# Side-chain changes in a minibinder against a Fis-like protein

An arginine on one helix of the target, a putative Fis-like DNA-binding protein from Gammaproteobacteria, stood out in the modelled site because it paired with acidic side chains on successive turns of a 92-residue minibinder. All structures and binding effects described here were computed, and none was measured.

Target sequence: MIAQRRIKSHIPLRESVKTALNEISLQLDGKYPPNLYRLVLSEVERPLFEKVLEYTNGNQSKASEILGITRSTLKKKLDYYDIDAKSIG

Starting binder sequence: SEADVLPLTEEEIEELIKVMEDALKEAKKSDESPEYKKNNRKAIKEMIKYLKDKEIKKSPKDVIEKAKELGKKYNNTDVTVRMILALKLPLN

This is the structural model for those sequences.
Amino acid sequence: MIAQRRIKSHIPLRESVKTALNEISLQLDGKYPPNLYRLVLSEVERPLFEKVLEYTNGNQSKASEILGITRSTLKKKLDYYDIDAKSIG
Amino acid sequence: SEADVLPLTEEEIEELIKVMEDALKEAKKSDESPEYKKNNRKAIKEMIKYLKDKEIKKSPKDVIEKAKELGKKYNNTDVTVRMILALKLPLN
């Protein structure tokens, strides 16, 4: 939504990630937080899990199959993100 | 760039607020030290207050500068990185 104000649908995800990391480096003089991996990954994982759970009406077993991860791994990630699968279905 | 100085719409600001609210939830689950997490939550809460202030018009540049200010205030750059990601990484 926010990035669409620039050039809608024309910037590949991999380029957007590089652009964001370049901006982070510029703004922080290379002083990244210790959890940069987690911060960047959460921007993808959170919407991915929410959308797949929407498709499966909150069914975590089906969602884990689609995502290609174990149900226990999915449960841990949903807990980390505080995503309530029951409220999505 | 020139888009960096154009005011954000109300919808865009609401998306940034949601990013900060989600960050509060994630901060509770982080493996970071209690002091890091406390400072992170303080910075996030002040960022939310800034974003909700309708008397202040906010461009992407203004948002990044405020986030940098809060990062220095609380010695915690998490808010700054999250705002840059939200503004530059179009996944929502």

That arginine, R46, formed salt bridges with D22 and E26 on binder helix 1. Binder helix 4 laid V81, I84 and L85 across a surface that included target I24 and L39, while helix 3 met target Q27. Each candidate was made from the best design so far, called the parent, and compared with it. All changes were in the binder.

## L8→Q/P90→M

Predicted binding was improved by L8→Q/P90→M. Loop position 8 had no steady target contact with either side chain, and at the end of helix 4, M90 gave up proline's contact with target S16. Binder D22 gained a backbone hydrogen bond to target R46, but the contacts at the changed positions did not explain the gain. This candidate became the parent.

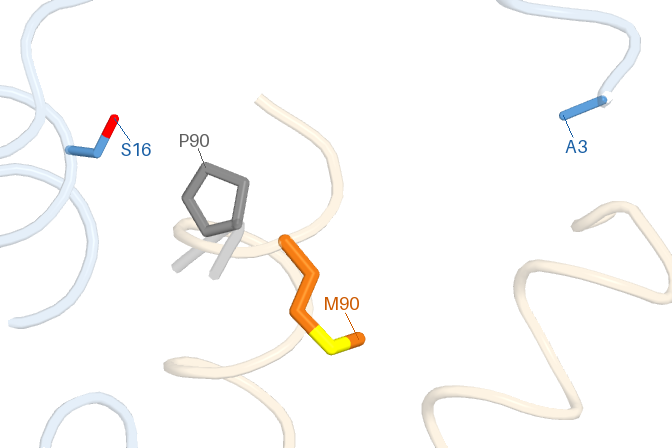
P90→M near target A3 and S16, with the old side chain in gray, the new one in orange and target residues in blue. Dashes in these pictures mark polar contacts in a single prediction; the description keeps to bonds found in a majority of the models.

## K29→Y/D78→W

K29→Y/D78→W reduced predicted binding and was set aside. On helix 1, tyrosine lay against target D79 and Y80 but could not replace lysine's salt bridge to D79. On helix 4, W78 met target L39 as aspartate had, while binder R82 lost its contact there. Either the lost charge pair or the added bulk could have been responsible.

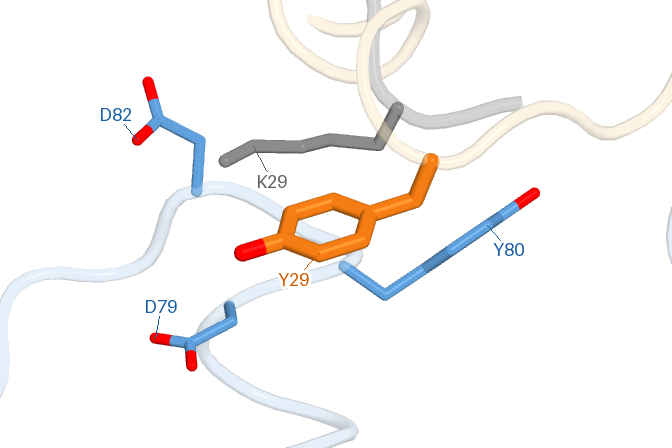
K29→Y beside target D79, Y80 and D82.

## T80→I/I84→V

With T80→I/I84→V, both on helix 4, predicted binding was reduced. I80 kept threonine's contact with target L28. The shorter V84 still touched target A20, E23 and I24 but no longer reached Q27, a plausible cost, although neither change was tested alone.

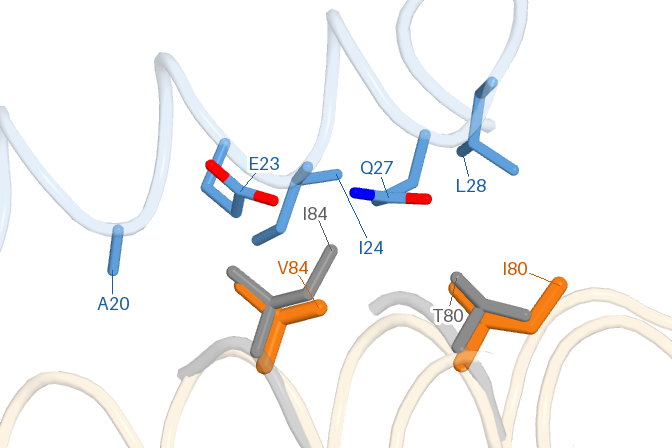
T80→I and I84→V with target A20, E23, I24, Q27 and L28.

## L89→Q

The single change L89→Q reduced predicted binding. Near the end of helix 4, leucine's packing against target S16 gave way to a hydrogen bond with the same residue. That bond may not have repaid the cost of drawing a polar amide out of water.

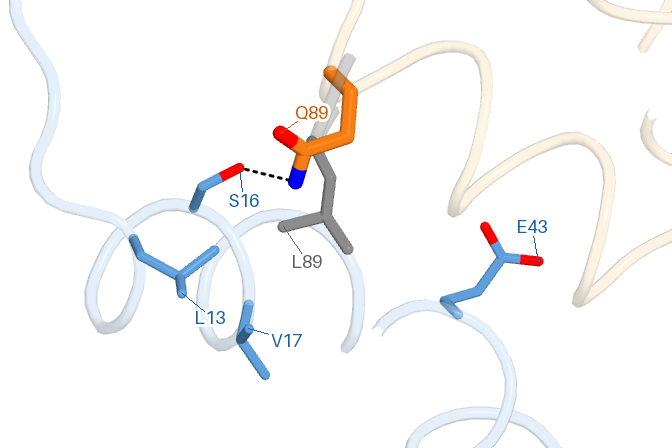
L89→Q among target L13, S16, V17 and E43.

## R82→F/K88→L

Predicted binding was sharply reduced by R82→F/K88→L. On helix 4, F82 kept contact with target L39 and added E43, while L88 met target T19, A20 and E23 as lysine had. With packing preserved, the penalty may have come from replacing positive side chains with nonpolar ones beside the target's glutamates.

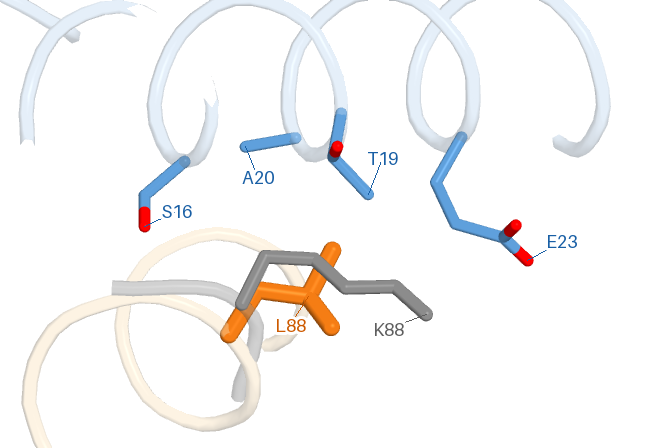
K88→L facing target S16, T19, A20 and E23.

## E26→L/E32→S

The candidate carrying E26→L/E32→S showed reduced predicted binding. L26 on helix 1 stayed against target Y80 and Y81 but lost glutamate's salt bridge to R46, and loop residue 32 lost its hydrogen bond to target N35. The bridge from binder K29 to target D79 also disappeared. These polar losses probably mattered, though their shares could not be separated.

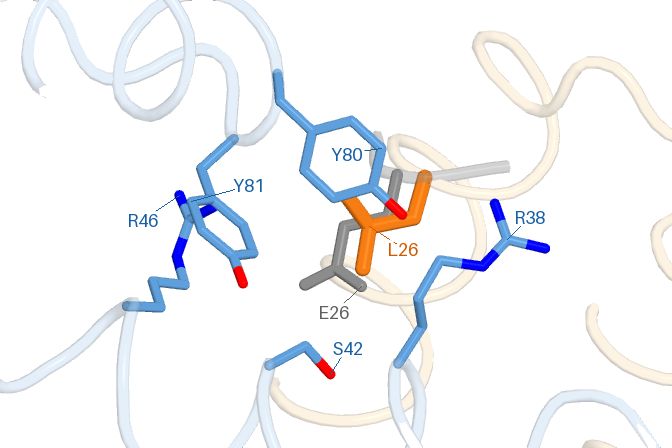
E26→L with target R46, Y80 and Y81 among its neighbours.

## Q8→L

Q8→L, a return to the original loop residue, improved predicted binding. Leucine only grazed target R6, where glutamine had made no steady contact, and binder K29 gained packing against target D79. These small differences offered only a partial explanation. The candidate became the parent and differed from the start by P90→M alone, which showed that methionine was favorable without Q8.

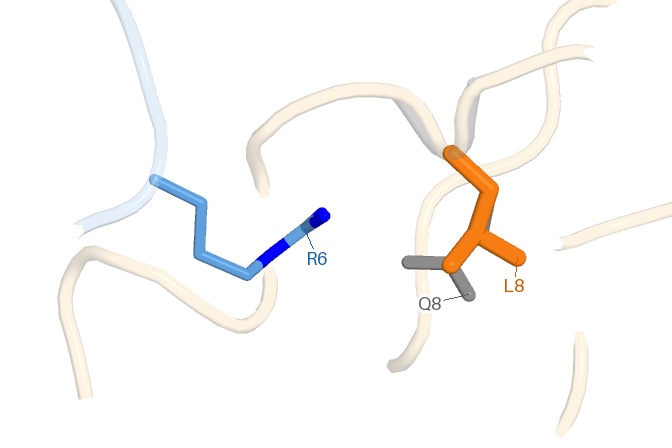
Q8→L near target R6.

## V5→E

V5→E left predicted binding essentially unchanged and was not kept. Neither valine nor glutamate at this loop position engaged the target steadily, which probably explained the tolerance of a new charge.

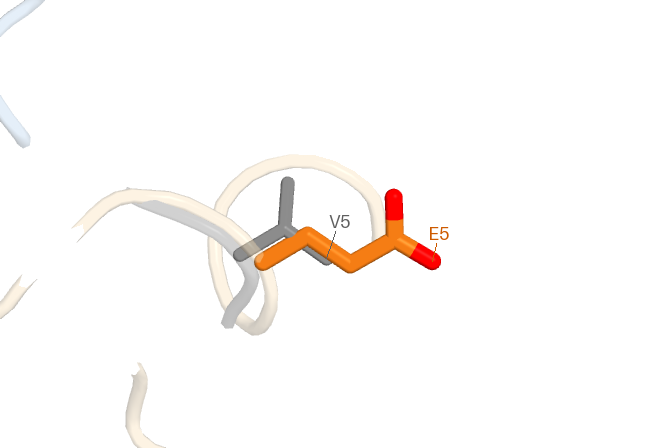
V5→E, with no target residue close enough to show.

## K88→S/L89→F

Predicted binding was about the same after K88→S/L89→F. Serine gave up lysine's contacts with target T19 and E23 but hydrogen-bonded to S16, while phenylalanine added target L13 and V17 to leucine's contacts with S16 and E43. Gains and losses at this end of helix 4 may have offset each other, and the parent was retained.

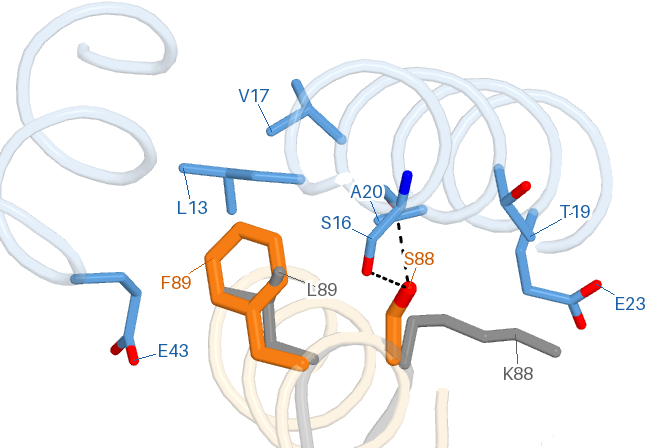
K88→S and L89→F with target L13, S16, V17, T19, A20, E23 and E43.

## R82→Q/N92→A

R82→Q/N92→A made no appreciable difference to predicted binding. Q82 preserved the helix 4 contact with target L39, whereas the terminal A92 traded asparagine's packing against target I11 and S16 for glancing contacts. Arginine thus appeared dispensable at position 82 when another polar residue replaced it. Neither change was kept.

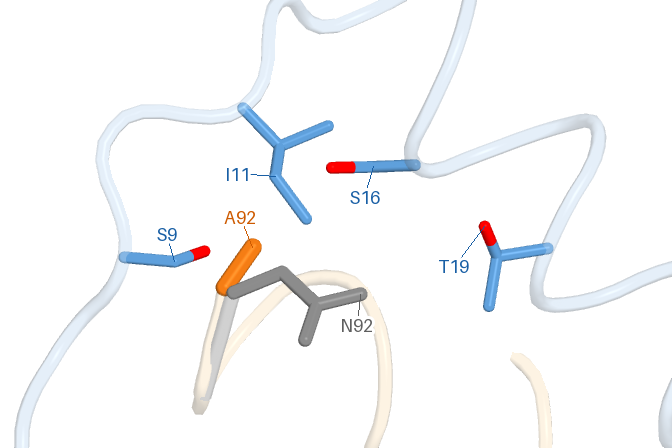
N92→A near target S9, I11, S16 and T19.

## L8→A/D78→V

Combining L8→A with D78→V reduced predicted binding. A8 brushed target R6 much as leucine had, but V78 made weaker contact with target L39 than aspartate. Binder R82 left L39 for a salt bridge with target E43, and binder K25 came close to the like-charged target R46. Looser packing or charge repulsion could have contributed.

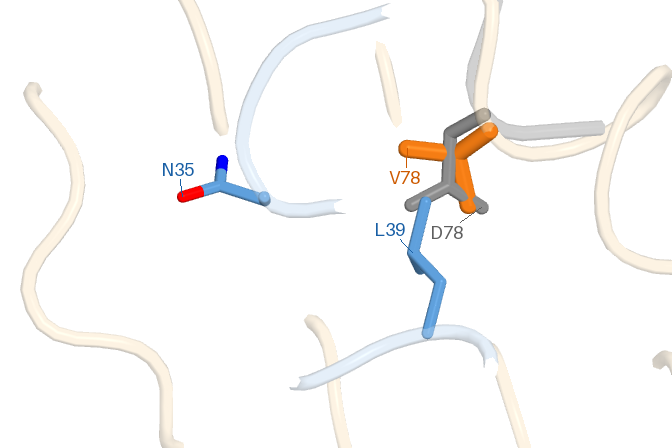
D78→V beside target N35 and L39.

## D53→S/K57→P

After D53→S/K57→P, predicted binding was effectively unchanged, and the parent stood. Both loop positions lacked steady target contacts before and after, consistent with their having little role at the interface.

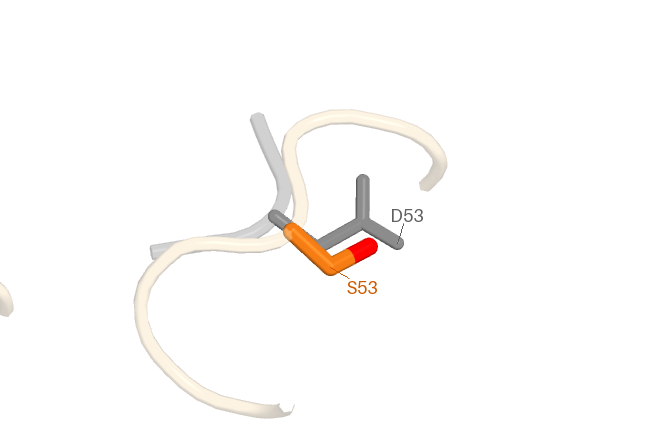
D53→S, with no target residue nearby to draw.

## T77→I/V81→I

T77→I/V81→I greatly reduced predicted binding. Both helix 4 positions kept their old partners and acquired more: I77 reached target Y32 and P33, and I81 reached target L28 and L36. Binder L85, however, lost contact with target I24. The larger side chains may have overfilled an already close fit and disturbed the seating of the helix.

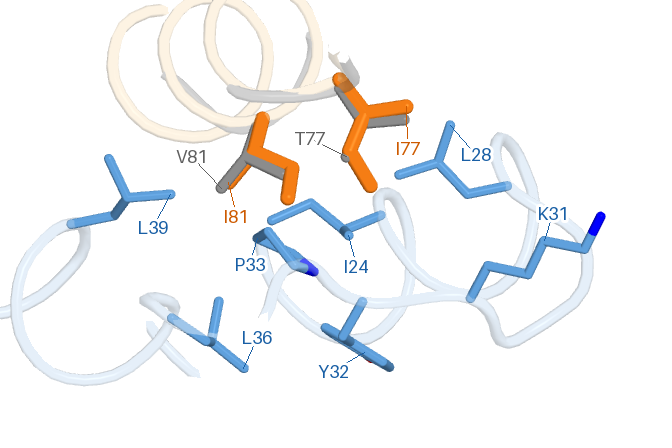
T77→I and V81→I with target residues including I24, L28, Y32, P33, L36 and L39.

## L85→V

Predicted binding was largely unchanged by L85→V. The smaller helix 4 residue kept contact with target E43 but lost I24 and V40, and binder L89 lost its packing against target S16 and E43. The contacts did not explain why this cost so little. The parent kept leucine.

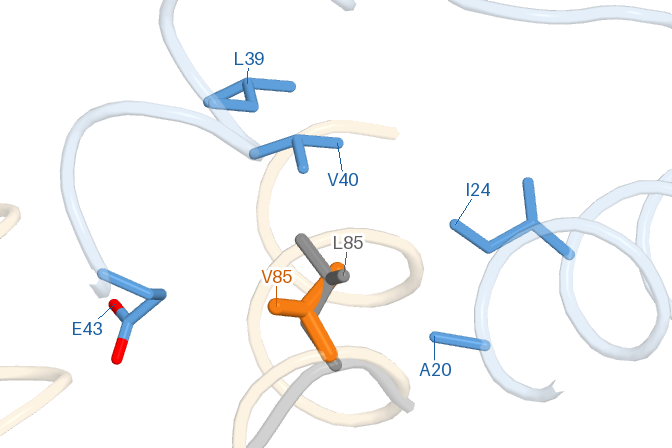
L85→V facing target A20, I24, L39, V40 and E43.

## L6→Y/L8→D

The loop changes L6→Y/L8→D reduced predicted binding. L6 had rested against target Q4, R5 and R6, with a backbone hydrogen bond to R6, but neither Y6 nor D8 held a steady contact. Binder A3 and P60 also lost their contacts with target R6, suggesting that the N-terminal segments of the two chains had come apart.

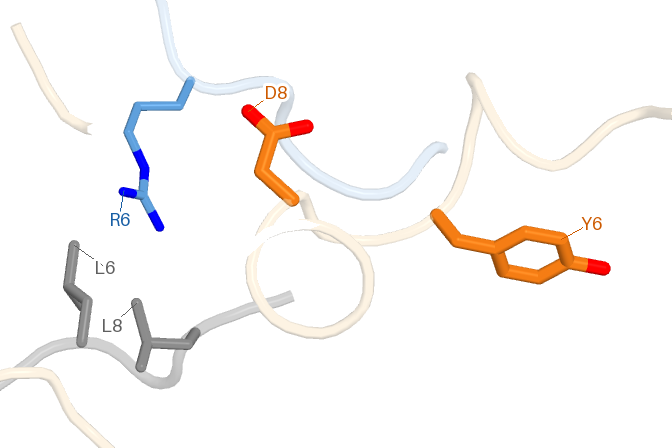
L6→Y and L8→D near target R6, with the old binder overlaid on the new pose.

## Y36→H/K88→Q

Y36→H/K88→Q improved predicted binding. On helix 2, histidine only skimmed target N35, as tyrosine had. Q88 kept target T19 and A20, left E23 and hydrogen-bonded to S16. Elsewhere, binder R82 gained a hydrogen bond to target S42 and the backbone of binder N92 paired with that of target I11, although binder L89 lost its packing. The contacts pointed toward Q88, but its effect was not isolated. Both changes entered the parent.

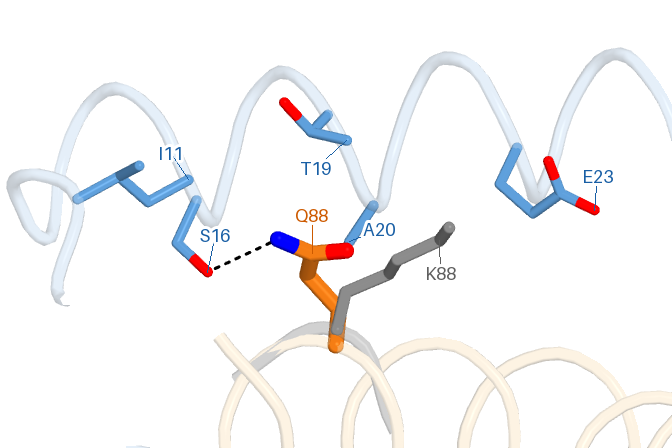
K88→Q with target I11, S16, T19, A20 and E23.

## E65→R

The charge reversal E65→R left predicted binding about the same and was not adopted. Glutamate on helix 3 had made only marginal contact with target Q27, and arginine made no steady contact, so little seemed to depend on this side chain.

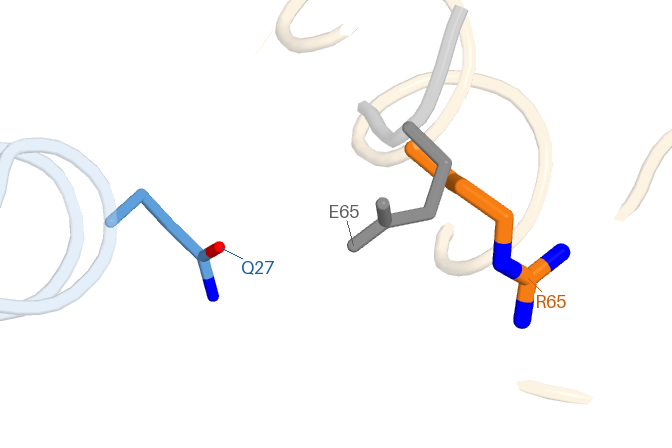
E65→R near target Q27.

## K29→N

With K29→N, predicted binding was essentially unchanged. Asparagine stayed against target Y80 and replaced the salt bridge to target D79 with hydrogen bonds to the backbone of both residues. One kind of polar contact apparently substituted for the other, and the parent kept lysine.

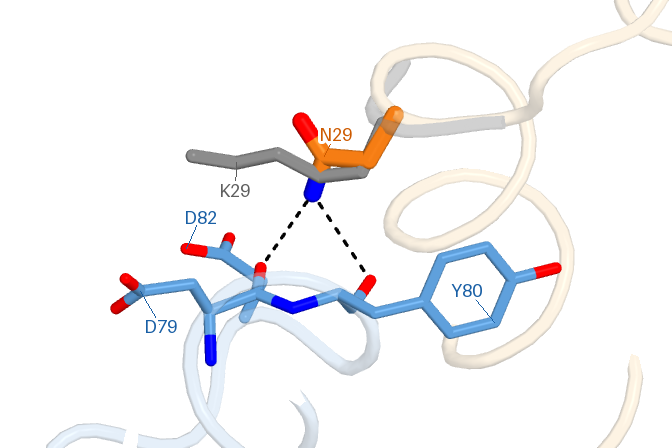
K29→N beside target D79, Y80 and D82.

## Y36→H/K88→Q/P90→M and the preferences of the target

The best design carried Y36→H/K88→Q/P90→M. Its predicted binding was greatly improved over the start, and its interface was modelled with confidence.

Final binder sequence: SEADVLPLTEEEIEELIKVMEDALKEAKKSDESPEHKKNNRKAIKEMIKYLKDKEIKKSPKDVIEKAKELGKKYNNTDVTVRMILALQLMLN

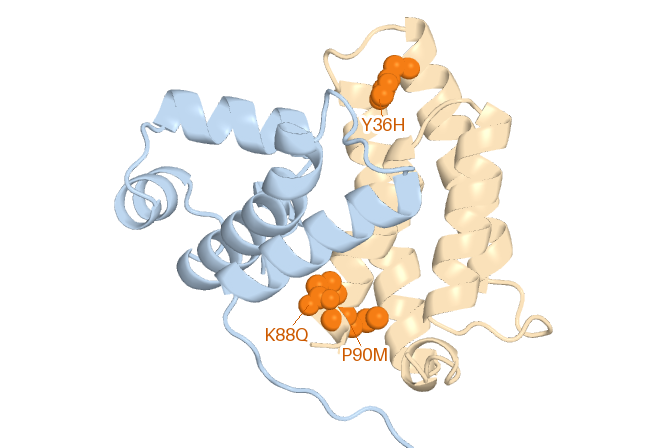
The final complex, with the target in pale blue, the binder in pale orange and side chains that differ from the start as orange spheres.

The predictions favored a helix 4 with moderately sized side chains against target I24, L28, P33 and L39, supplied by binder T77, T80, V81, I84 and L85. Valine was tolerated at position 85, whereas shortening I84 alongside T80→I was unfavorable. Polar residues suited the flanks: aspartate at 78, arginine or glutamine at 82, and glutamine at 88 within reach of target S16, although this evidence came from paired changes. Leucine was preferred to glutamine at binder positions 8 and 89, and methionine to proline at 90, for reasons the contacts left unclear.

On helix 1, the favored designs kept acidic D22 and E26 against target R46, and accepted either lysine or asparagine at position 29 beside target D79. They also kept binder L6 against the target's N-terminal segment. The combinations most to avoid, according to the predictions, were added bulk at binder positions 77 and 81 and nonpolar residues at both 82 and 88. Each gained contacts yet sharply reduced predicted binding, suggesting that fit and polarity mattered more than the extent of contact.